Engineer: A tyrosine on a strand, near a loop rich in glycine and alanine, marks this site on a Pseudomonadaceae phage tail assembly chaperone (E, or 41 or 14).

The target sequence is: MLQDELTITLSKPITIGAGDAALVYEKLELREPTAGELEKASRADTSVGVAINLIQMIAKIPRAAAEKIGQRDLARANEFFGAFTSGQSAAEAGQS

The starting binder, a nanobody, is: QVQLQESGGGLVQAGGSLRLSCAASGRTLRDDIMGWFRQAPGKEREFVAAINWSGSVTNYADSVKGRFTISRDNAKNTVYLQMNSLKPEDTAVYYCAAEDVSNDPGSTRYWGQGTQVTVSS

Modelled complex:
Amino acid sequence: MLQDELTITLSKPITIGAGDAALVYEKLELREPTAGELEKASRADTSVGVAINLIQMIAKIPRAAAEKIGQRDLARANEFFGAFTSGQSAAEAGQS
Amino acid sequence: QVQLQESGGGLVQAGGSLRLSCAASGRTLRDDIMGWFRQAPGKEREFVAAINWSGSVTNYADSVKGRFTISRDNAKNTVYLQMNSLKPEDTAVYYCAAEDVSNDPGSTRYWGQGTQVTVSS
Repeated sequence: MLQDELTITLSKPITIGAGDAALVYEKLELREPTAGELEKASRADTSVGVAINLIQMIAKIPRAAAEKIGQRDLARANEFFGAFTSGQSAAEAGQS
Repeated sequence: QVQLQESGGGLVQAGGSLRLSCAASGRTLRDDIMGWFRQAPGKEREFVAAINWSGSVTNYADSVKGRFTISRDNAKNTVYLQMNSLKPEDTAVYYCAAEDVSNDPGSTRYWGQGTQVTVSS
């Protein structure tokens, strides 16, 4: 059985916001996307944009944080999503 | 544009509790960091607590950790501050804040009008 959820510890934590009120994102909590989430994410113009949209929706982080995810961590997220190939993963959506 | 309205302040004895509310209007706050700040007489406004849209990430000032809890109800577009084990040092005007992080690091912060919390010994 494929793992249903994955928590990625970010190799570089992401700080969003100003001063003492800033929030630090240290992890991404991912799950299998729904068909509706895949459809909405696929509205992006690029495969990287599709991945950012999926992470934003699934991990429930602001766009500014999703855009700061390092390439290593993005690759780990894409590998996880790609394991759901029959569910139209981000990797499969980006191949068109 | 966003408007923030605080409520729930008042007079309470030390050791008591209050729950502050901040109702937001004017736009959806999905990409905002919501937070609470406070200002005691003669002091600068200081950070109390912050929360992201989903509630998954929070931050607290050391002086309130373990006593205060920030939360939100996105269906009501409202943020809460549950204040327990109140001390006279918590006496201040409490301000709700929304920080639009869509242009981070050039983010913009919006403030409510404030609500007075007074903790008597």

How do they meet?

Analyst: Every interface here is a model, and every binding effect is predicted from it rather than measured. Numbering is sequential along each chain. In the binder's CDR2, N52 hydrogen-bonds to that tyrosine, target Y25. Framework residues F37 and F47 cover target A21, while CDR3 reaches target I16, G17, A18 and K68.

Engineer: What does the binder mutant N52Y/V57W/V101S do?

Analyst: Predicted affinity decreases sharply, and no reliable pose emerges. Originally N52 and V57 meet target Y25, and V101 touches target I16. The new aromatics may crowd the strand, but no swap is isolated.

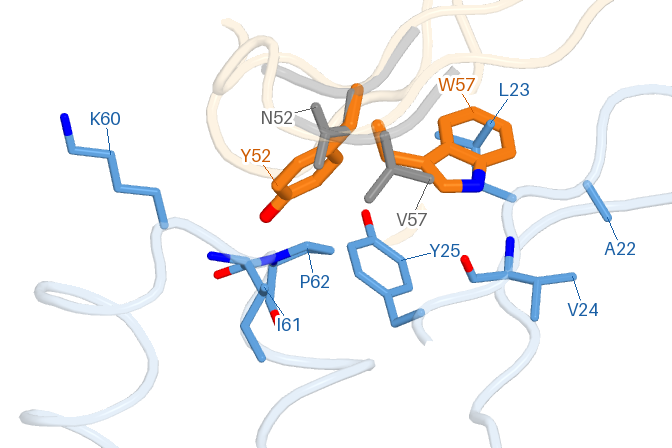
V57W and N52Y on the earlier pose near target L23, Y25 and P62, with old side chains gray, new ones orange and target residues blue. These views use one predicted model apiece and draw its polar contacts as dashes; the discussion ignores those that don't recur across predictions.

Engineer: And N52D/S56T/S107T?

Analyst: Predicted affinity is essentially unchanged. D52 keeps the bond to target Y25 and adds packing there, but binder V101 leaves target I16. Neither threonine makes much contact.

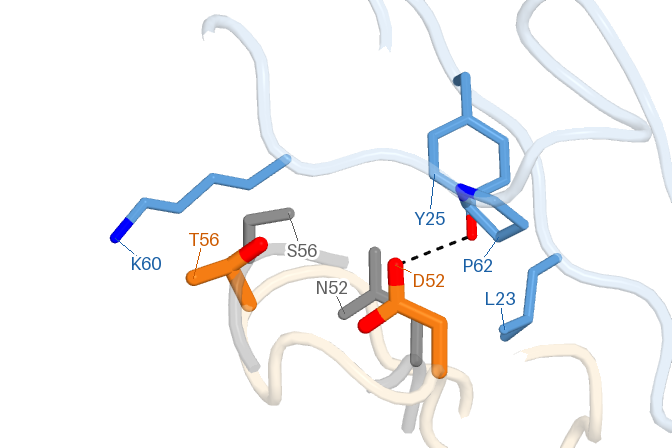
N52D and S56T near target L23, Y25, K60 and P62.

Engineer: What about E99K/D104E in CDR3?

Analyst: That pair is predicted to be very damaging, with no dependable placement. E99 normally bonds to the backbone of target A18, and D104 forms a salt bridge with target K68. Either the reversed charge or the longer acid could upset this.

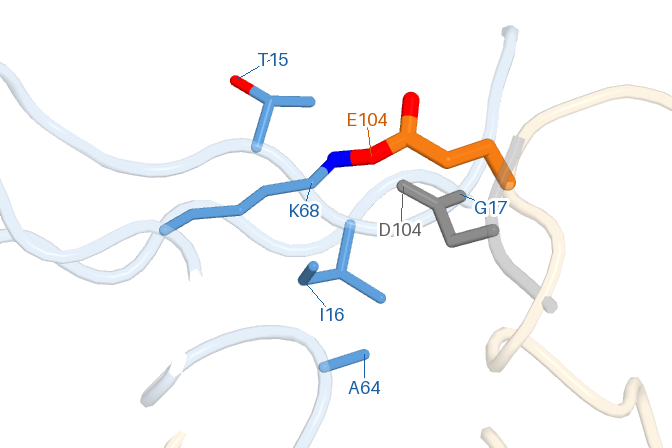
D104E near target I16, G17, A64 and K68.

Engineer: How does I33R/A50W/T58V fare?

Analyst: The modelled interaction gets much weaker, and the pose is uncertain. Beforehand, I33 in CDR1 rests on target I16 and L23, A50 on target A21, and T58 grazes target L23. This nonpolar patch may not accommodate charge or bulk.

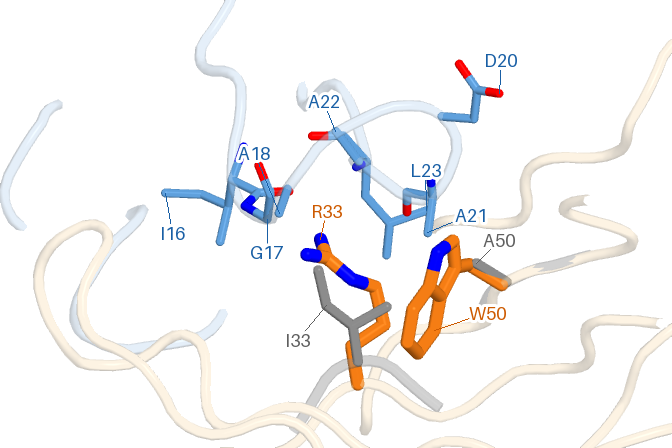
I33R and A50W on the earlier pose, near target I16, A21 and L23.

Engineer: And I51V/N52L/S54T in CDR2?

Analyst: Predicted affinity is far lower. Leucine cannot replace the hydrogen bond to target Y25 and instead lies against L23 and P62. T54 loses the serine's contact with target K60, while position 51 stays marginal.

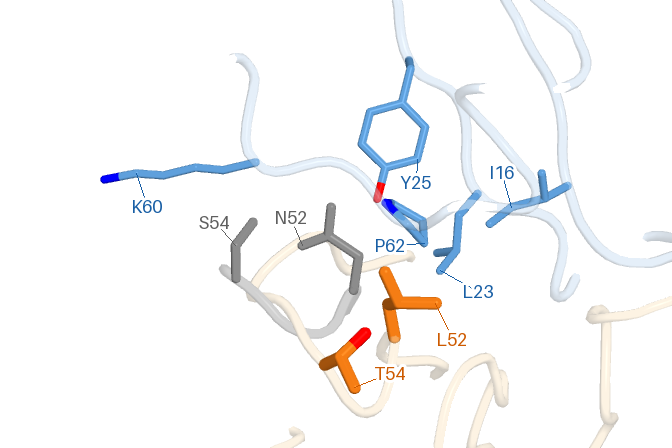
N52L and S54T near target L23, Y25, K60 and P62.

Engineer: What does T58P do alone?

Analyst: It is predicted to be severely damaging, leaving no credible pose. T58 only brushes target L23, so proline, rigid and lacking an amide hydrogen, probably distorts the binder's backbone.

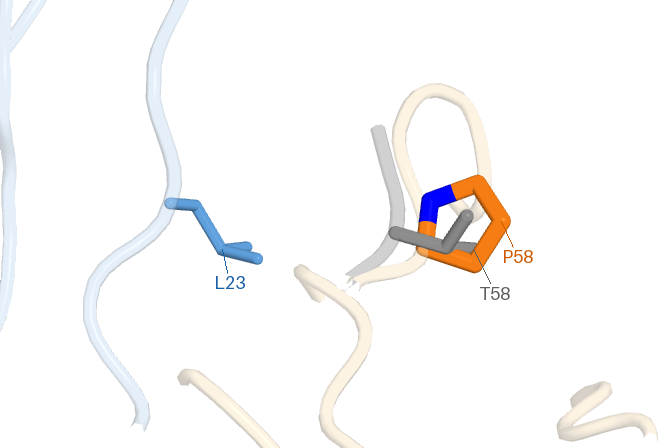
T58P on the earlier pose, beside target L23.

Engineer: How about I33Y/N59W/V101Y?

Analyst: Predicted affinity decreases greatly, and the binder finds no clear position. N59 originally bonds to the backbone of target D20 and A22, while I33 and V101 touch target I16. Large rings may not fit around this loop.

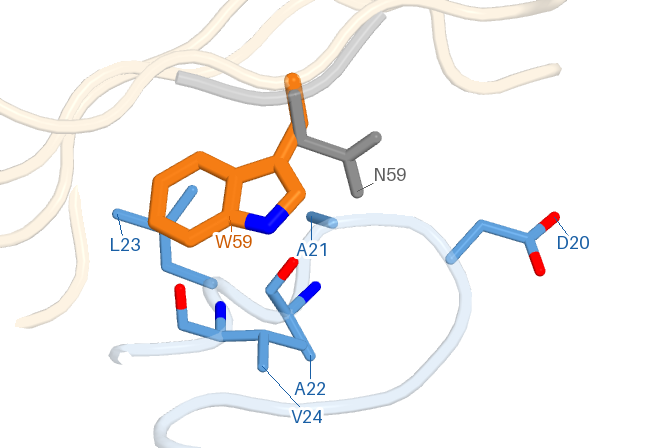
N59W on the earlier pose, near target D20, A21 and A22.

Engineer: And S54I?

Analyst: The modelled interaction gets weaker. Serine and isoleucine both contact target K60, so the contacts leave this unexplained. The start remains the best design so far.

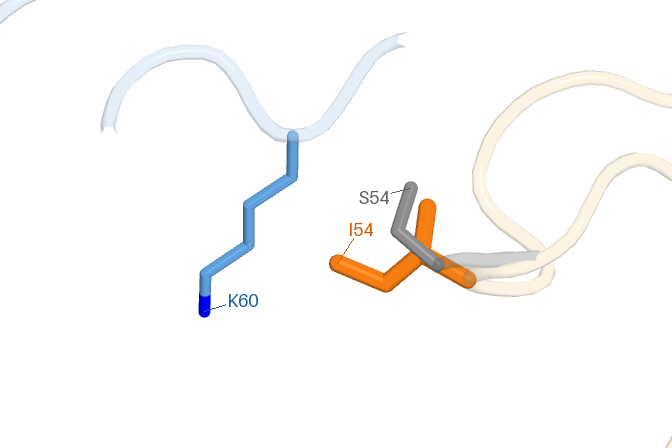
S54I beside target K60.

Engineer: What happens with I51R/N52D/V57A?

Analyst: Predicted affinity increases, making this the best design so far. D52 keeps the bond to target Y25 and now nestles against L23, Y25 and P62. A57 retains valine's contacts, and R51 stays peripheral. Binder D31 and G55 gain bonds to the backbone of target R63 and K60, respectively. Alanine may let CDR2 settle closer, though its share is not isolated.

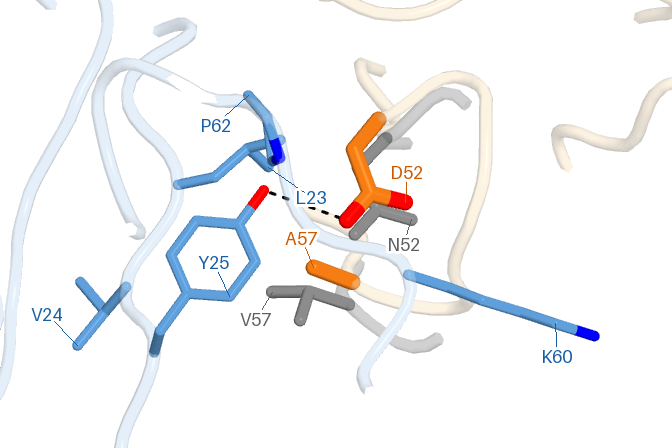
N52D and V57A near target L23, Y25 and P62.

Engineer: Carrying those forward, what does R30Q/T58S do?

Analyst: It is predicted to be tolerated, without a gain, and is not kept. Q30 just reaches target Q56, where arginine has no stable contact, and S58 skims target L23 as threonine does.

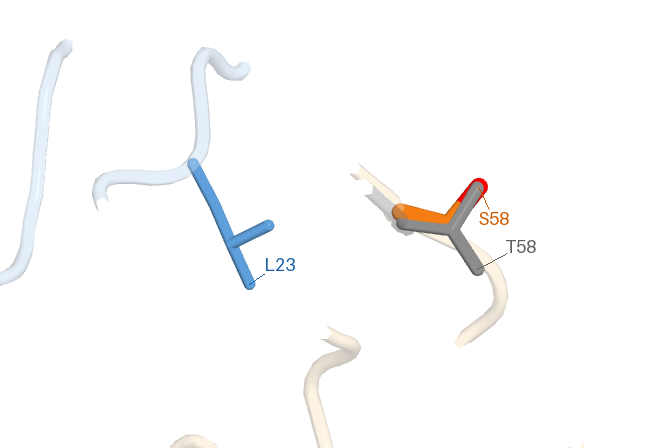
T58S beside target L23.

Engineer: And D52N/N59Q/E99D?

Analyst: Predicted affinity is much lower, with no trustworthy pose. Asparagine at 52 bonds to target Y25 in the starting design, so suspicion falls more on the other swaps. N59 and E99 bond to the target loop's backbone, which plausibly demands particular side-chain lengths.

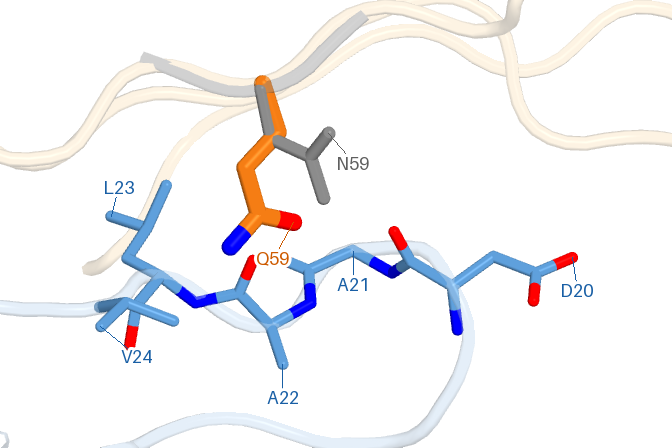
N59Q on the earlier pose, near target D20, A21 and A22.

Engineer: What about D31L/R51E/D104S?

Analyst: The modelled interaction gets far weaker. L31 loses the bond to target R63's backbone, and S104 cannot form the salt bridge with target K68. Position 51 stays peripheral, but binder A50, D52 and G55 also lose contacts.

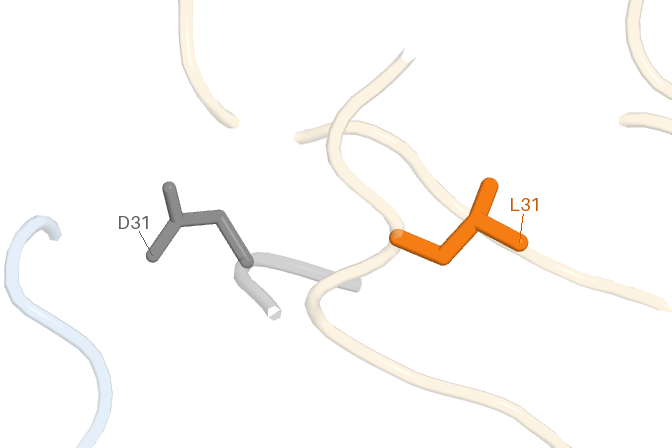
D31L with the old binder laid onto the new pose, and no target residue close enough to draw.

Engineer: How does I33F/S54L compare?

Analyst: Predicted affinity is lower. F33 adds target G17 to its contacts and L54 leans more on target K60, but binder A50 leaves target A21 and binder G55 loses its backbone bond. The extra bulk may displace neighbors.

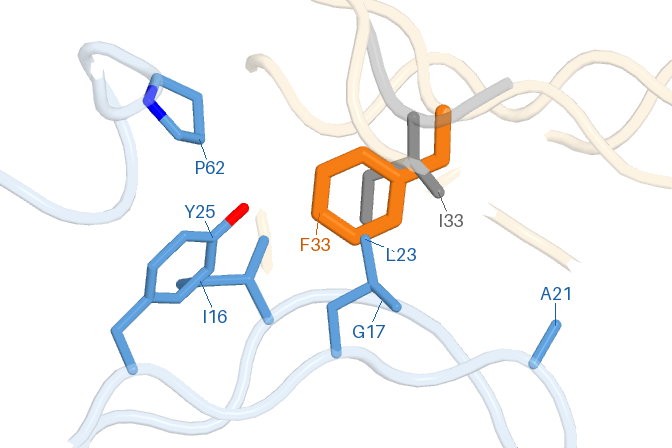
I33F near target I16, G17 and L23.

Engineer: And R30E/S107T?

Analyst: This mutant is predicted to be advantageous and becomes the best design so far. Position 30 still has no lasting contact, and T107 now grazes target A18, so the effect looks indirect. Binder S56 replaces G55 in bonding to target K60's backbone, and binder D104 gains a bond to target G17's backbone.

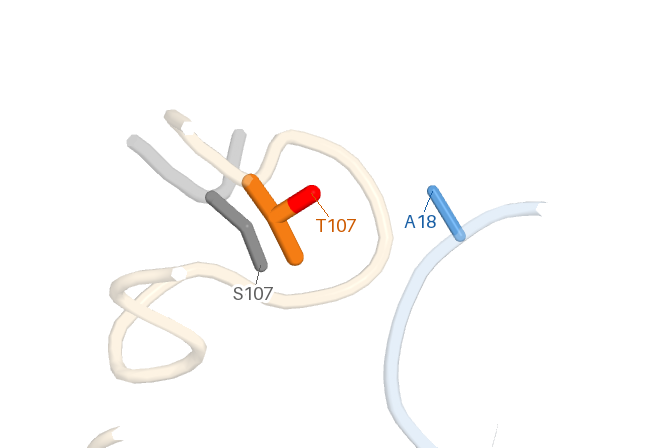
S107T beside target A18.

Engineer: On that background, what does I33W/S54Q/S56M do?

Analyst: Predicted affinity decreases steeply. Both serines bond to target K60's backbone, whereas their replacements offer only packing. W33 shifts from target I16 toward A21, and binder A50, D52 and E99 lose packing contacts.

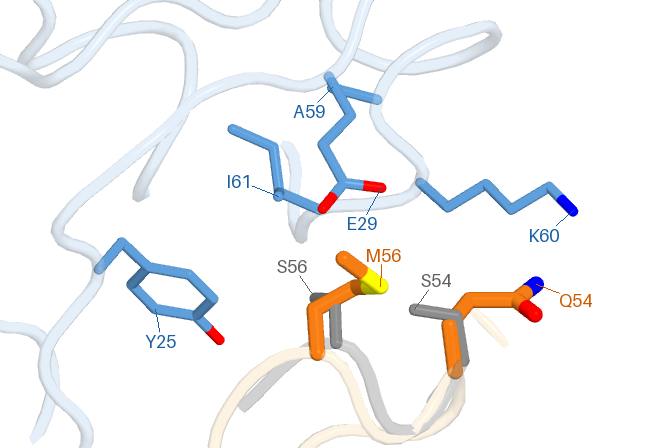
S56M and S54Q near target Y25, K60 and I61.

Engineer: What about I33T/A57L?

Analyst: The modelled interaction gets much weaker. T33 keeps isoleucine's partners and L57 adds target V24, yet binder S56 and D104 lose their bonds to the target backbone, and D52 leaves target L23. Leucine may wedge CDR2 away from the strand.

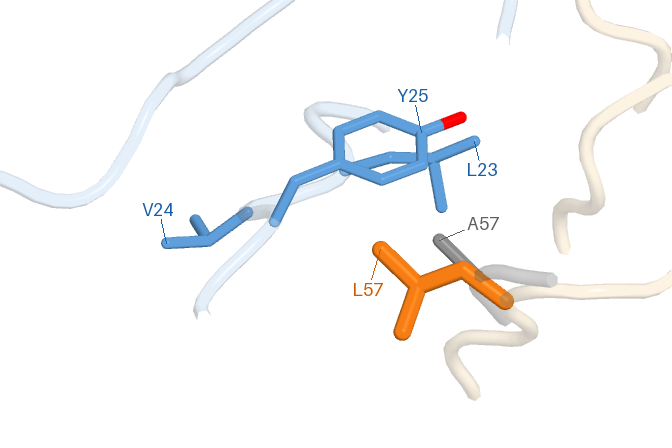
A57L against target L23, V24 and Y25.

Engineer: And S56T alone?

Analyst: Predicted affinity is higher, and the swap is kept. Threonine preserves the bond to target K60's backbone and adds packing on target Y25, presumably through its methyl group, although binder S54 loses its own bond to K60. In N52D/S56T/S107T it makes no stable contact, so its value seems to depend on context.

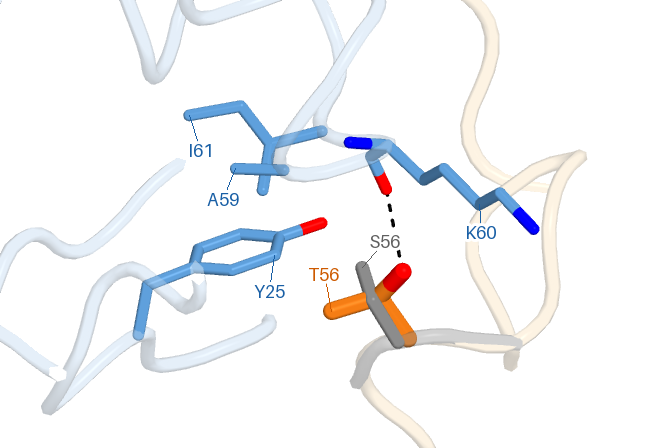
S56T near target Y25, A59, K60 and I61.

Engineer: Which design is best overall?

Analyst: The one carrying R30E/I51R/N52D/S56T/V57A/S107T, with a confidently modelled interface and far higher predicted affinity than the start.

Its sequence is: QVQLQESGGGLVQAGGSLRLSCAASGRTLEDDIMGWFRQAPGKEREFVAARDWSGTATNYADSVKGRFTISRDNAKNTVYLQMNSLKPEDTAVYYCAAEDVSNDPGTTRYWGQGTQVTVSS

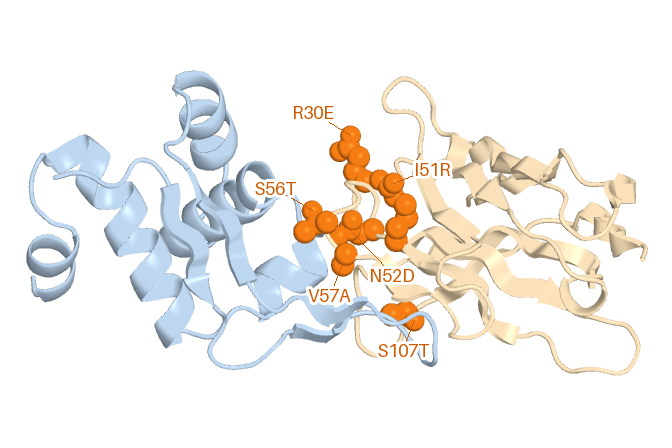
The final complex, with the target pale blue, the binder pale orange and side chains that differ from the start as orange spheres.

Engineer: What does this target want from a binder?

Analyst: Around target L23, Y25 and K60, the predictions favor a compact CDR2: a hydrogen-bonding aspartate at 52, serine at 54, threonine at 56 and alanine at 57. They favor nonpolar cover from binder I33 over target I16 and L23, and from binder F37, F47 and A50 over target A21.

The favored polar contacts mostly address the target's backbone. Binder N59, E99 and R109 hold the loop, D31 reaches target R63 and the side chain of Q56, and D104 bonds to target G17 while pairing with the charge on K68.

The predictions disfavor proline at 58 and isoleucine at 54. Less certainly, since those swaps come in groups, they disfavor bulk at 33, 50, 56 and 57, and changes of length or charge at 59, 99 and 104.